The target is the urease accessory protein UreF, one of the helper proteins that bacteria use to load nickel into urease.

Target sequence: MQTGFNQSVAPYRLFQLISPSLPIGGFTYSQGVEWAVEVGWISDKTTFINWLATVLNHSMTTLELPIMRRLYSAIGNGQTEQVEYWNAYLYACRETSELRAEEKQRGHALFTLLTKLSVVQSMPETHPNQLHGFCLAAHHWGINEEALLQGYLWSWAENIVMAGVKLIPLGQTDGQETLLEISSLFPDAIKRSEVIADDEVCAFTPSLAIASAKHETQYTRLFRS
Starting binder, 63 residues: MSEALFRRQLKFLKRIVRFFKERGNPKKGKKFVLRFVDHYAKYFGFSEKEIEEIMKEVDKILA

A model of the two together, with the target as the first chain:
Amino acid sequence: MQTGFNQSVAPYRLFQLISPSLPIGGFTYSQGVEWAVEVGWISDKTTFINWLATVLNHSMTTLELPIMRRLYSAIGNGQTEQVEYWNAYLYACRETSELRAEEKQRGHALFTLLTKLSVVQSMPETHPNQLHGFCLAAHHWGINEEALLQGYLWSWAENIVMAGVKLIPLGQTDGQETLLEISSLFPDAIKRSEVIADDEVCAFTPSLAIASAKHETQYTRLFRS
Amino acid sequence: MSEALFRRQLKFLKRIVRFFKERGNPKKGKKFVLRFVDHYAKYFGFSEKEIEEIMKEVDKILA
Repeated sequence: MQTGFNQSVAPYRLFQLISPSLPIGGFTYSQGVEWAVEVGWISDKTTFINWLATVLNHSMTTLELPIMRRLYSAIGNGQTEQVEYWNAYLYACRETSELRAEEKQRGHALFTLLTKLSVVQSMPETHPNQLHGFCLAAHHWGINEEALLQGYLWSWAENIVMAGVKLIPLGQTDGQETLLEISSLFPDAIKRSEVIADDEVCAFTPSLAIASAKHETQYTRLFRS
Repeated sequence: MSEALFRRQLKFLKRIVRFFKERGNPKKGKKFVLRFVDHYAKYFGFSEKEIEEIMKEVDKILA
């Protein structure tokens, strides 16, 4: 009998899952930010918030969140073919080899941890995506879908702001203000993600795609080698 | 756009088209590419020659 999210241990499992201390890889999302700062697209808190909102509205809302909803539902309903489909689609949608490597690296680390914690039995044979691991952990620990999406967005924002504090740079207070601003947009993004049709699940963030592609050709990288 | 960037975008589009073809849905693959080219043309600066090459390569995969 479920006692409700707020009256069980599930919130604390979510807090663990989204913690920066989770050993699944640190600041890998900084790839696009590093290039954007280098070319002057991001130069201060205001331009950083605008860039984050673009990623939120045109990638998170239209790609990652809709896929997480589908994965969460398919896992809960035992729909193995749908789980494989959406994982493979997510991987295919990672536009550059660096983005695909990030997905694979964070996914492998997460599944390794979840196996050690006895949350999953084994690593998937193909596409050990981070989003898949999050959905499996949420299902195992009784974290409801909405809480999982909220936690994922927070984890994303926190990681990118931590990178921005170092790269732009920003003061610590500016970083906290950035988190307040971007997280105020989360309820609407989550709501909009619900109505994305299967054939409209896609990312439309050309600045991120260009930035990631240019980062792959650089000899010197601050956050990944 | 630069040749390197064009080749990377073409590789991506071919991967998406193969994803849909392998799952029996080539129409969705072609639709994705048309939306991508239409949406990103002004950001990537695809030339007419580049668009023609994209569609030619996509049609080869879907043949």

The site combines helical and loop surface. One helix offers Tyr85, Ala88, Tyr89 and Ala92, leading into a loop with Cys93, Arg94 and Glu95. A second loop runs from Asp198 to Phe204, acidic at first and greasy at its end, and Pro206 and Ile210 lie just beyond. The binder lays two helices across this surface. Structures and binding outcomes alike come from a prediction model; they are reasonable guesses, and nothing here has been measured.

In each round, mutations are made to the best design so far, called the reference. The starting binder is the first reference.

Problem: Arg23, on the binder's helix 1, forms a salt bridge with target Glu84 and lies against Tyr85. The mutation is R23M. We would like to know, if possible, whether this variant should be considered a downgrade from the reference.

Solution: Yes, a predicted downgrade, so the reference stays. Met23 still rests on Tyr85, but the salt bridge to Glu84 is gone. The binder also shifts, and its Phe44 loses Ile210. The likely reason is that methionine carries no charge to pair with the glutamate.

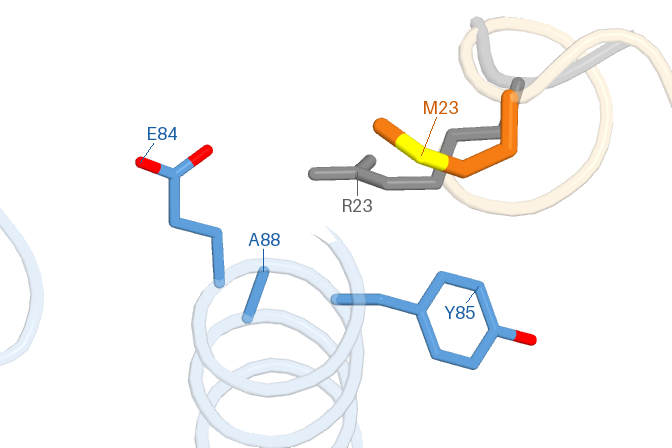
Close-up of R23M, with the old side chain in gray, the new one in orange and target residues Glu84, Tyr85 and Ala88 in blue. In every panel, a dashed line is a polar contact in that particular model; the discussion ignores those that don't recur across predictions.

Problem: Arg35, on helix 2, hydrogen-bonds through its side chain to the backbone of target Asp199. The mutation is R35Q. We are deciding which designs to keep, so may we ask whether this variant should bind worse than the reference?

Solution: Yes, worse than the reference, according to the model, and the mutation is dropped. Gln35 makes only slight contact with Asp199, and the hydrogen bond is lost. Glutamine is shorter and neutral, which probably suits this acidic stretch less well.

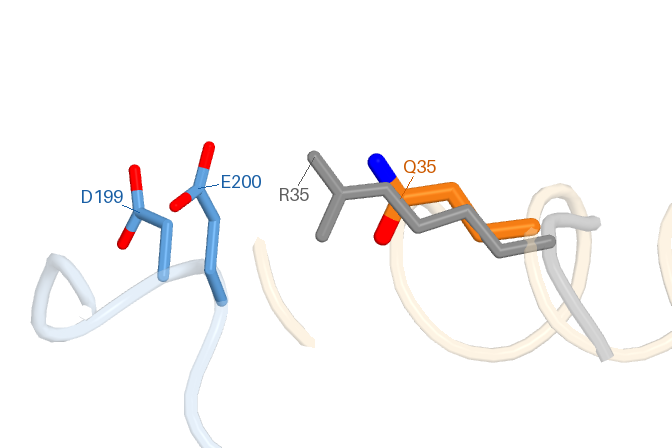
Close-up of R35Q beside target residues Asp199 and Glu200.

Problem: Phe12, on helix 1, sits against target Cys93 and Glu95, while Phe36, on helix 2, only grazes Glu95. The mutations are F12L/F36Y. Does this pair compromise binding relative to the reference?

Solution: No, it's a predicted improvement, and the pair becomes the new reference. Leu12 keeps both of the old contacts, and Tyr36 now reaches Cys202 and Phe204. The binder shifts: Arg35 trades its backbone hydrogen bond at Asp199 for a salt bridge with Glu200, and Tyr43 leaves Pro206. Tyr36's aromatic contact with Phe204 may help, but the two mutations came together and neither can claim the credit.

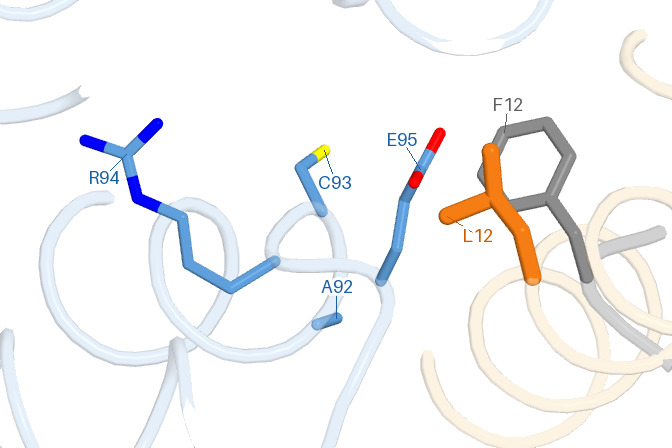
Close-up of F12L beside target residues Ala92, Cys93, Arg94 and Glu95.

Problem: On helix 2, Phe32 sits against target Cys202, and Tyr43 lightly touches His58. The mutations are F32Y/Y43K. How would you describe their impact on binding?

Solution: Negative, most likely, so the reference is unchanged. Tyr32 stays on Cys202, but Lys43 finds no lasting partner. The binder shifts, with Phe19 losing Ala92 and Tyr36 losing Cys202. One possible reason is that both mutations add polarity where aromatic residues had been in contact; which one matters more is unknown.

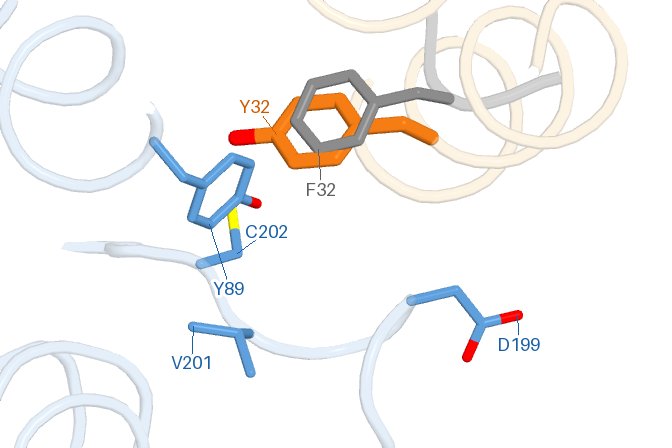
Close-up of F32Y beside target residues Tyr89, Asp199, Val201 and Cys202.

Problem: His39, on helix 2, rests on target Phe204, and Tyr43 again has its light contact with His58. The mutations are H39W/Y43D. Should this variant be considered a downgrade from the reference?

Solution: Yes, a downgrade by prediction, and it is set aside. Neither Trp39 nor Asp43 keeps a steady contact with the target. Tryptophan may be too bulky for the place histidine occupied, and aspartate has no ring to offer His58, though the pair can't be separated.

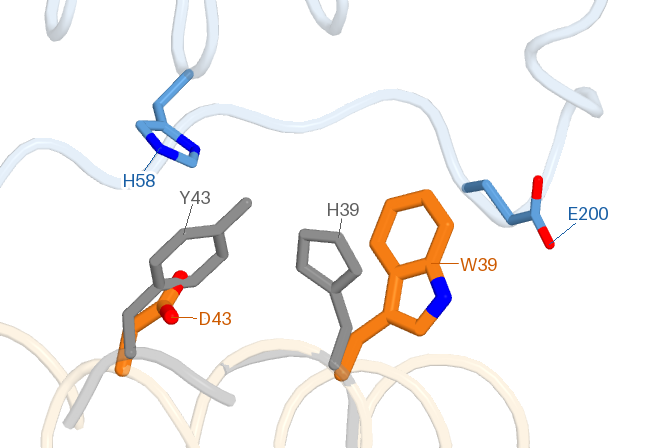
Close-up of H39W/Y43D beside target residues His58 and Glu200, with the old binder laid onto the new predicted position.

Problem: Leu5, near the start of helix 1, sits on target Ile210, and Tyr36 covers Cys202 and Phe204. The mutations are L5E/Y36F. Should we expect this variant to bind the target worse than the reference?

Solution: Yes, it is expected to be worse, and the reference stands. Glu5 still touches Ile210, while Phe36 keeps Phe204 but loses Cys202. Placing a charge against a greasy isoleucine is a plausible cost, although the change at 36 may contribute too.

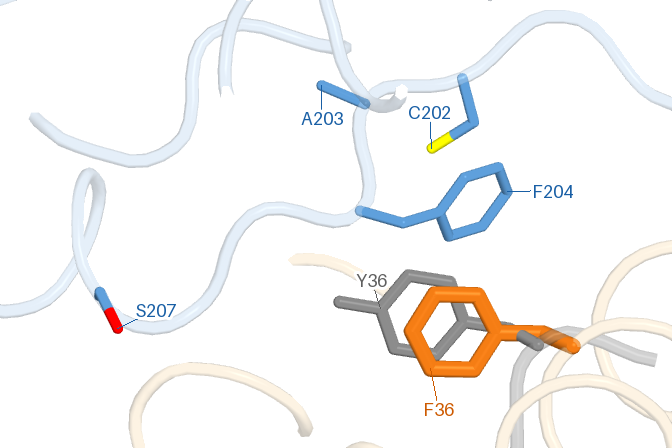
Close-up of Y36F beside target residues Cys202, Ala203, Phe204 and Ser207.

Problem: Arg23 now touches only target Tyr85, and Phe32 sits on Cys202. The mutations are R23M/F32M. Is binding compromised relative to the reference?

Solution: Yes, severely, in the model's view, and the pair is rejected. The model no longer places the binder with any confidence, so there are no new contacts to interpret. Both mutations install a flexible, uncharged chain, removing a charge at 23 and an aromatic ring at 32; either loss could matter.

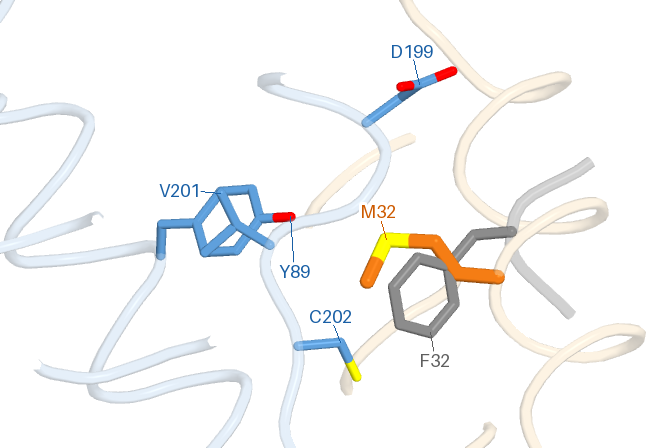
Close-up of F32M beside target residues Tyr89, Asp199, Val201 and Cys202.

Problem: Arg15, on helix 1, hydrogen-bonds through its side chain to the backbone of target Ala92, Arg94 and Glu95, even with the positive Arg100 nearby. Phe19, one turn along, covers Tyr85, Ala88, Tyr89 and Ala92. The mutations are R15K/F19K. What impact on binding would you expect?

Solution: Strongly negative, most likely, so the reference holds. Again no trustworthy arrangement emerges, and the new contacts can't be read. A charged lysine in place of Phe19 would suit that largely greasy, aromatic patch poorly, but the share due to R15K is unknown.

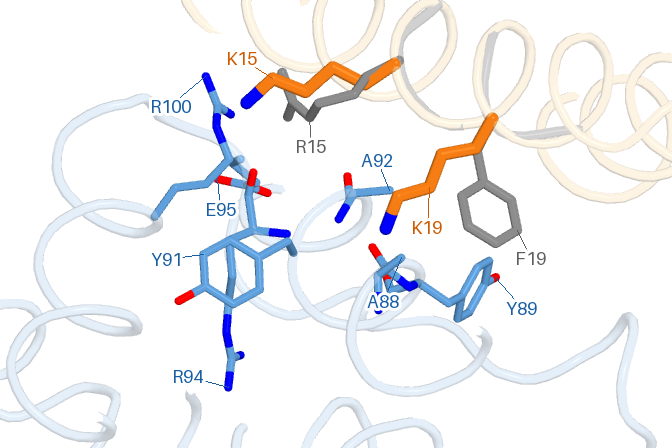
Close-up of R15K/F19K, laid onto the earlier design's position, beside target residues Ala88, Tyr89, Tyr91, Ala92, Arg94, Glu95 and Arg100.

Problem: Ile16, on helix 1, lightly touches target Tyr89, Ala92 and Cys93, while Gly45, in a loop, touches nothing lasting. The mutations are I16Y/G45H. Is this variant a downgrade from the reference?

Solution: Yes, and a large one as predicted; it is not kept. Tyr16 actually gains contact, resting on Tyr89, Cys93 and Cys202, while His45 still touches nothing. The binder shifts, Phe32 gains Asp199 and Leu12 loses Cys93. Tyrosine's extra size may push neighbors out of place, a reminder that more contact at one position need not mean better binding.

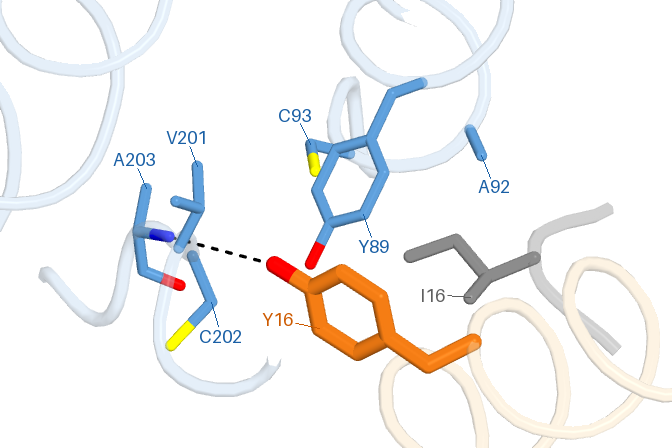
Close-up of I16Y beside target residues Tyr89, Ala92, Cys93, Val201, Cys202 and Ala203.

Problem: Arg23 lies on target Tyr85, and Arg35 forms salt bridges with Asp199 and Glu200. The mutations are R23H/R35H. Would you keep the reference because this variant should bind worse?

Solution: No, the variant is predicted to bind better, and it becomes the new reference. His23 stays on Tyr85 and His35 stays against Glu200, though the salt bridges at 35 disappear. Ile16 gains Tyr89, while Lys31 and Phe32 gain Asp199. The contacts don't fully explain the gain; perhaps the smaller histidines let their neighbors sit closer. The two effects remain unseparated.

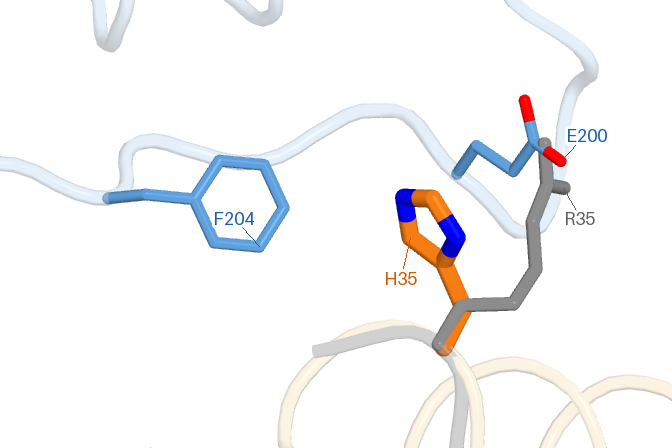
Close-up of R35H beside target residues Glu200 and Phe204, with the old binder laid onto the new predicted position.

Problem: Arg15 still holds the backbone of target Ala92, Arg94 and Glu95, and His35 rests on Glu200. The mutations are R15A/H35N. Do they compromise binding relative to the reference?

Solution: Yes, they compromise it badly, by the model's estimate, and the reference remains. Ala15 has only a faint touch on Ala92, Asn35 has no steady contact, and the binder shifts. Alanine is too short and nonpolar to replace arginine's hydrogen bonds, which probably accounts for part of the loss.

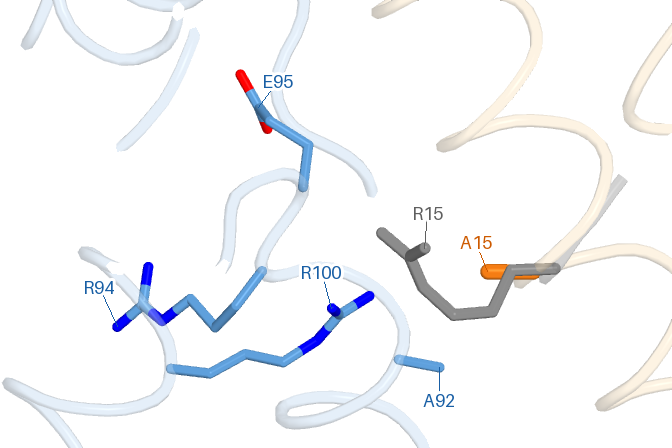
Close-up of R15A beside target residues Ala92, Arg94, Glu95 and Arg100.

Problem: Leu12 sits against target Cys93 and Glu95, and His35 against Glu200. The mutations are L12F/H35F. How should their effect on binding be described?

Solution: Very negative, most likely, so neither is carried forward. Phe12 keeps both contacts, and Phe35 even adds Phe204 to Glu200. Yet the binder shifts: Ile16 swaps Tyr89 for Ala92, and Phe32 loses Asp199. The contacts alone don't explain so large a drop, though added bulk at two positions may disturb the fit.

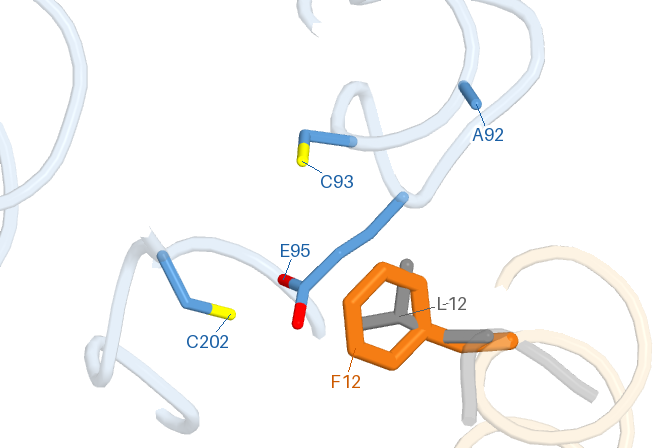
Close-up of L12F beside target residues Ala92, Cys93, Glu95 and Cys202.

Problem: Arg8, on helix 1, forms a salt bridge with target Glu216. The mutation is R8I. Would this variant count as a downgrade from the reference?

Solution: No, an upgrade, and a large one by prediction; it becomes the new reference. Ile8 gives up Glu216 and settles on Glu95 and Ile210. Nearby, Leu5 gains Ser207, Gln9 gains Pro206 and Ile16 gains Ala92, while Phe44 loses Pro206. With a single mutation, the gain belongs to this change. A greasy side chain probably suits the surface around Ile210 better than a charged one.

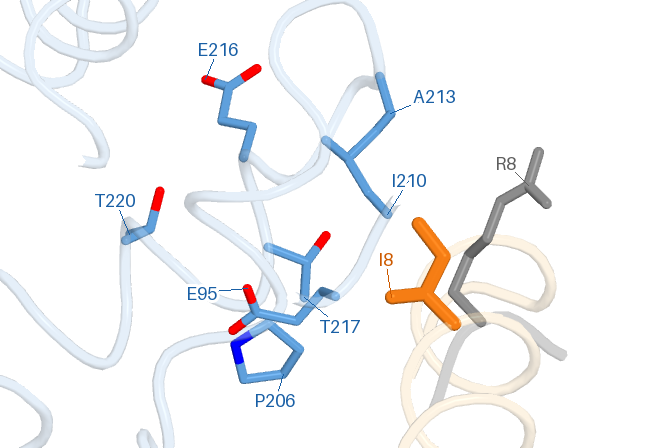
Close-up of R8I beside target residues Glu95, Pro206, Ile210, Ala213, Glu216, Thr217 and Thr220.

Problem: Leu5 now covers target Pro206, Ser207 and Ile210, and Tyr36 covers Cys202 and Phe204. The mutations are L5S/Y36I. Should this variant bind worse than the reference?

Solution: Yes, far worse, the model predicts, and the reference stays. Ser5 keeps only Ile210, and Ile36 only Phe204. Ile8 trades Glu95 for Ala209, Arg15 loses its hydrogen bond at Glu95, and Ile16 loses Ala92, though Phe44 regains Pro206. Serine is small and polar, so it likely covers this greasy patch poorly; losing tyrosine's ring may add to the harm.

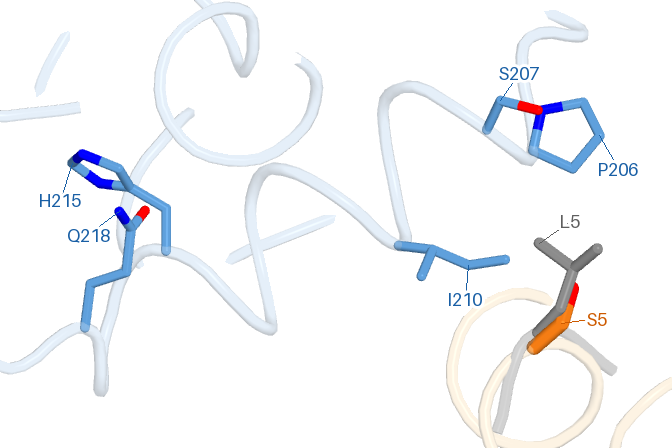
Close-up of L5S beside target residues Pro206, Ser207, Ile210, His215 and Gln218.

Problem: Arg15 keeps its hydrogen bonds to the backbone of target Ala92, Arg94 and Glu95, and Gly45 still touches nothing lasting. The mutations are R15W/G45E. Is binding compromised relative to the reference?

Solution: Yes, heavily, on the model's evidence, and the reference is retained. The binder's placement is too uncertain to give contacts. Tryptophan can't reproduce arginine's charge or its set of hydrogen bonds, a likely part of the problem, but G45E is not isolated.

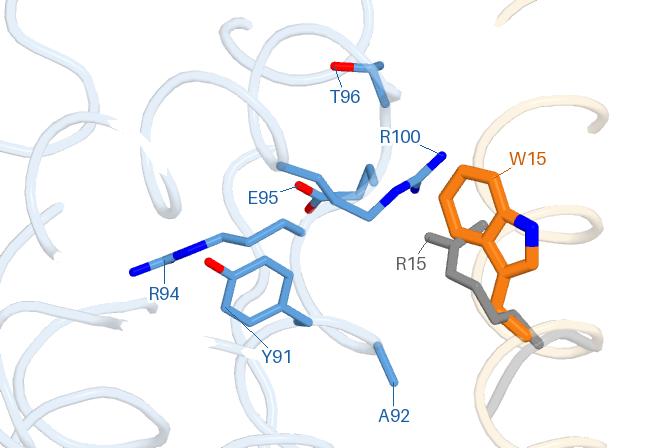
Close-up of R15W beside target residues Tyr91, Ala92, Arg94, Glu95, Thr96 and Arg100.

The best design overall is therefore the one that R8I produced. It differs from the start by R8I/F12L/R23H/R35H/F36Y and is predicted to bind far better.

Final binder: MSEALFRIQLKLLKRIVRFFKEHGNPKKGKKFVLHYVDHYAKYFGFSEKEIEEIMKEVDKILA

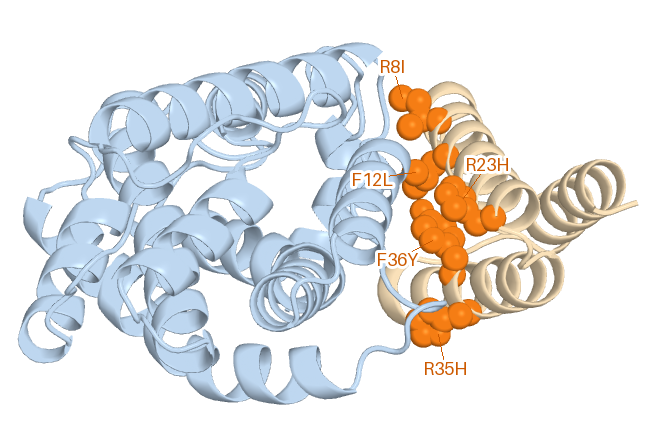
The whole final complex, with the target in pale blue, the binder in pale orange and the side chains that differ from the start as orange spheres.

What does this target want from a binder? The predictions favor greasy, well-fitted side chains on helix 1: leucine at 5 and isoleucine at 8, near Ile210, then leucine at 12, isoleucine at 16 and phenylalanine at 19 along the Tyr85 to Glu95 stretch. The clearest single lesson is at 8, where isoleucine alone brings a large predicted gain over arginine. Arginine at 15 is the polar exception: lysine, alanine and tryptophan all appear in much weaker variants, though each had a partner mutation.

On helix 2, the predictions favor phenylalanine at 32, tyrosine at 36 and 43, and histidine at 39, facing Cys202, Phe204 and His58. Histidine at 23 and 35 arrived in a favorable pair, so its separate value at each position is unproven. Methionine at 23 and glutamine at 35 each looked worse than arginine when tested alone in the starting binder.

Best avoided, on this evidence, are charged or small polar residues against the Ile210 patch, lysine on the Tyr85 to Ala92 surface, and extra bulk at 12 or 16, with the caution that most of these warnings come from paired mutations.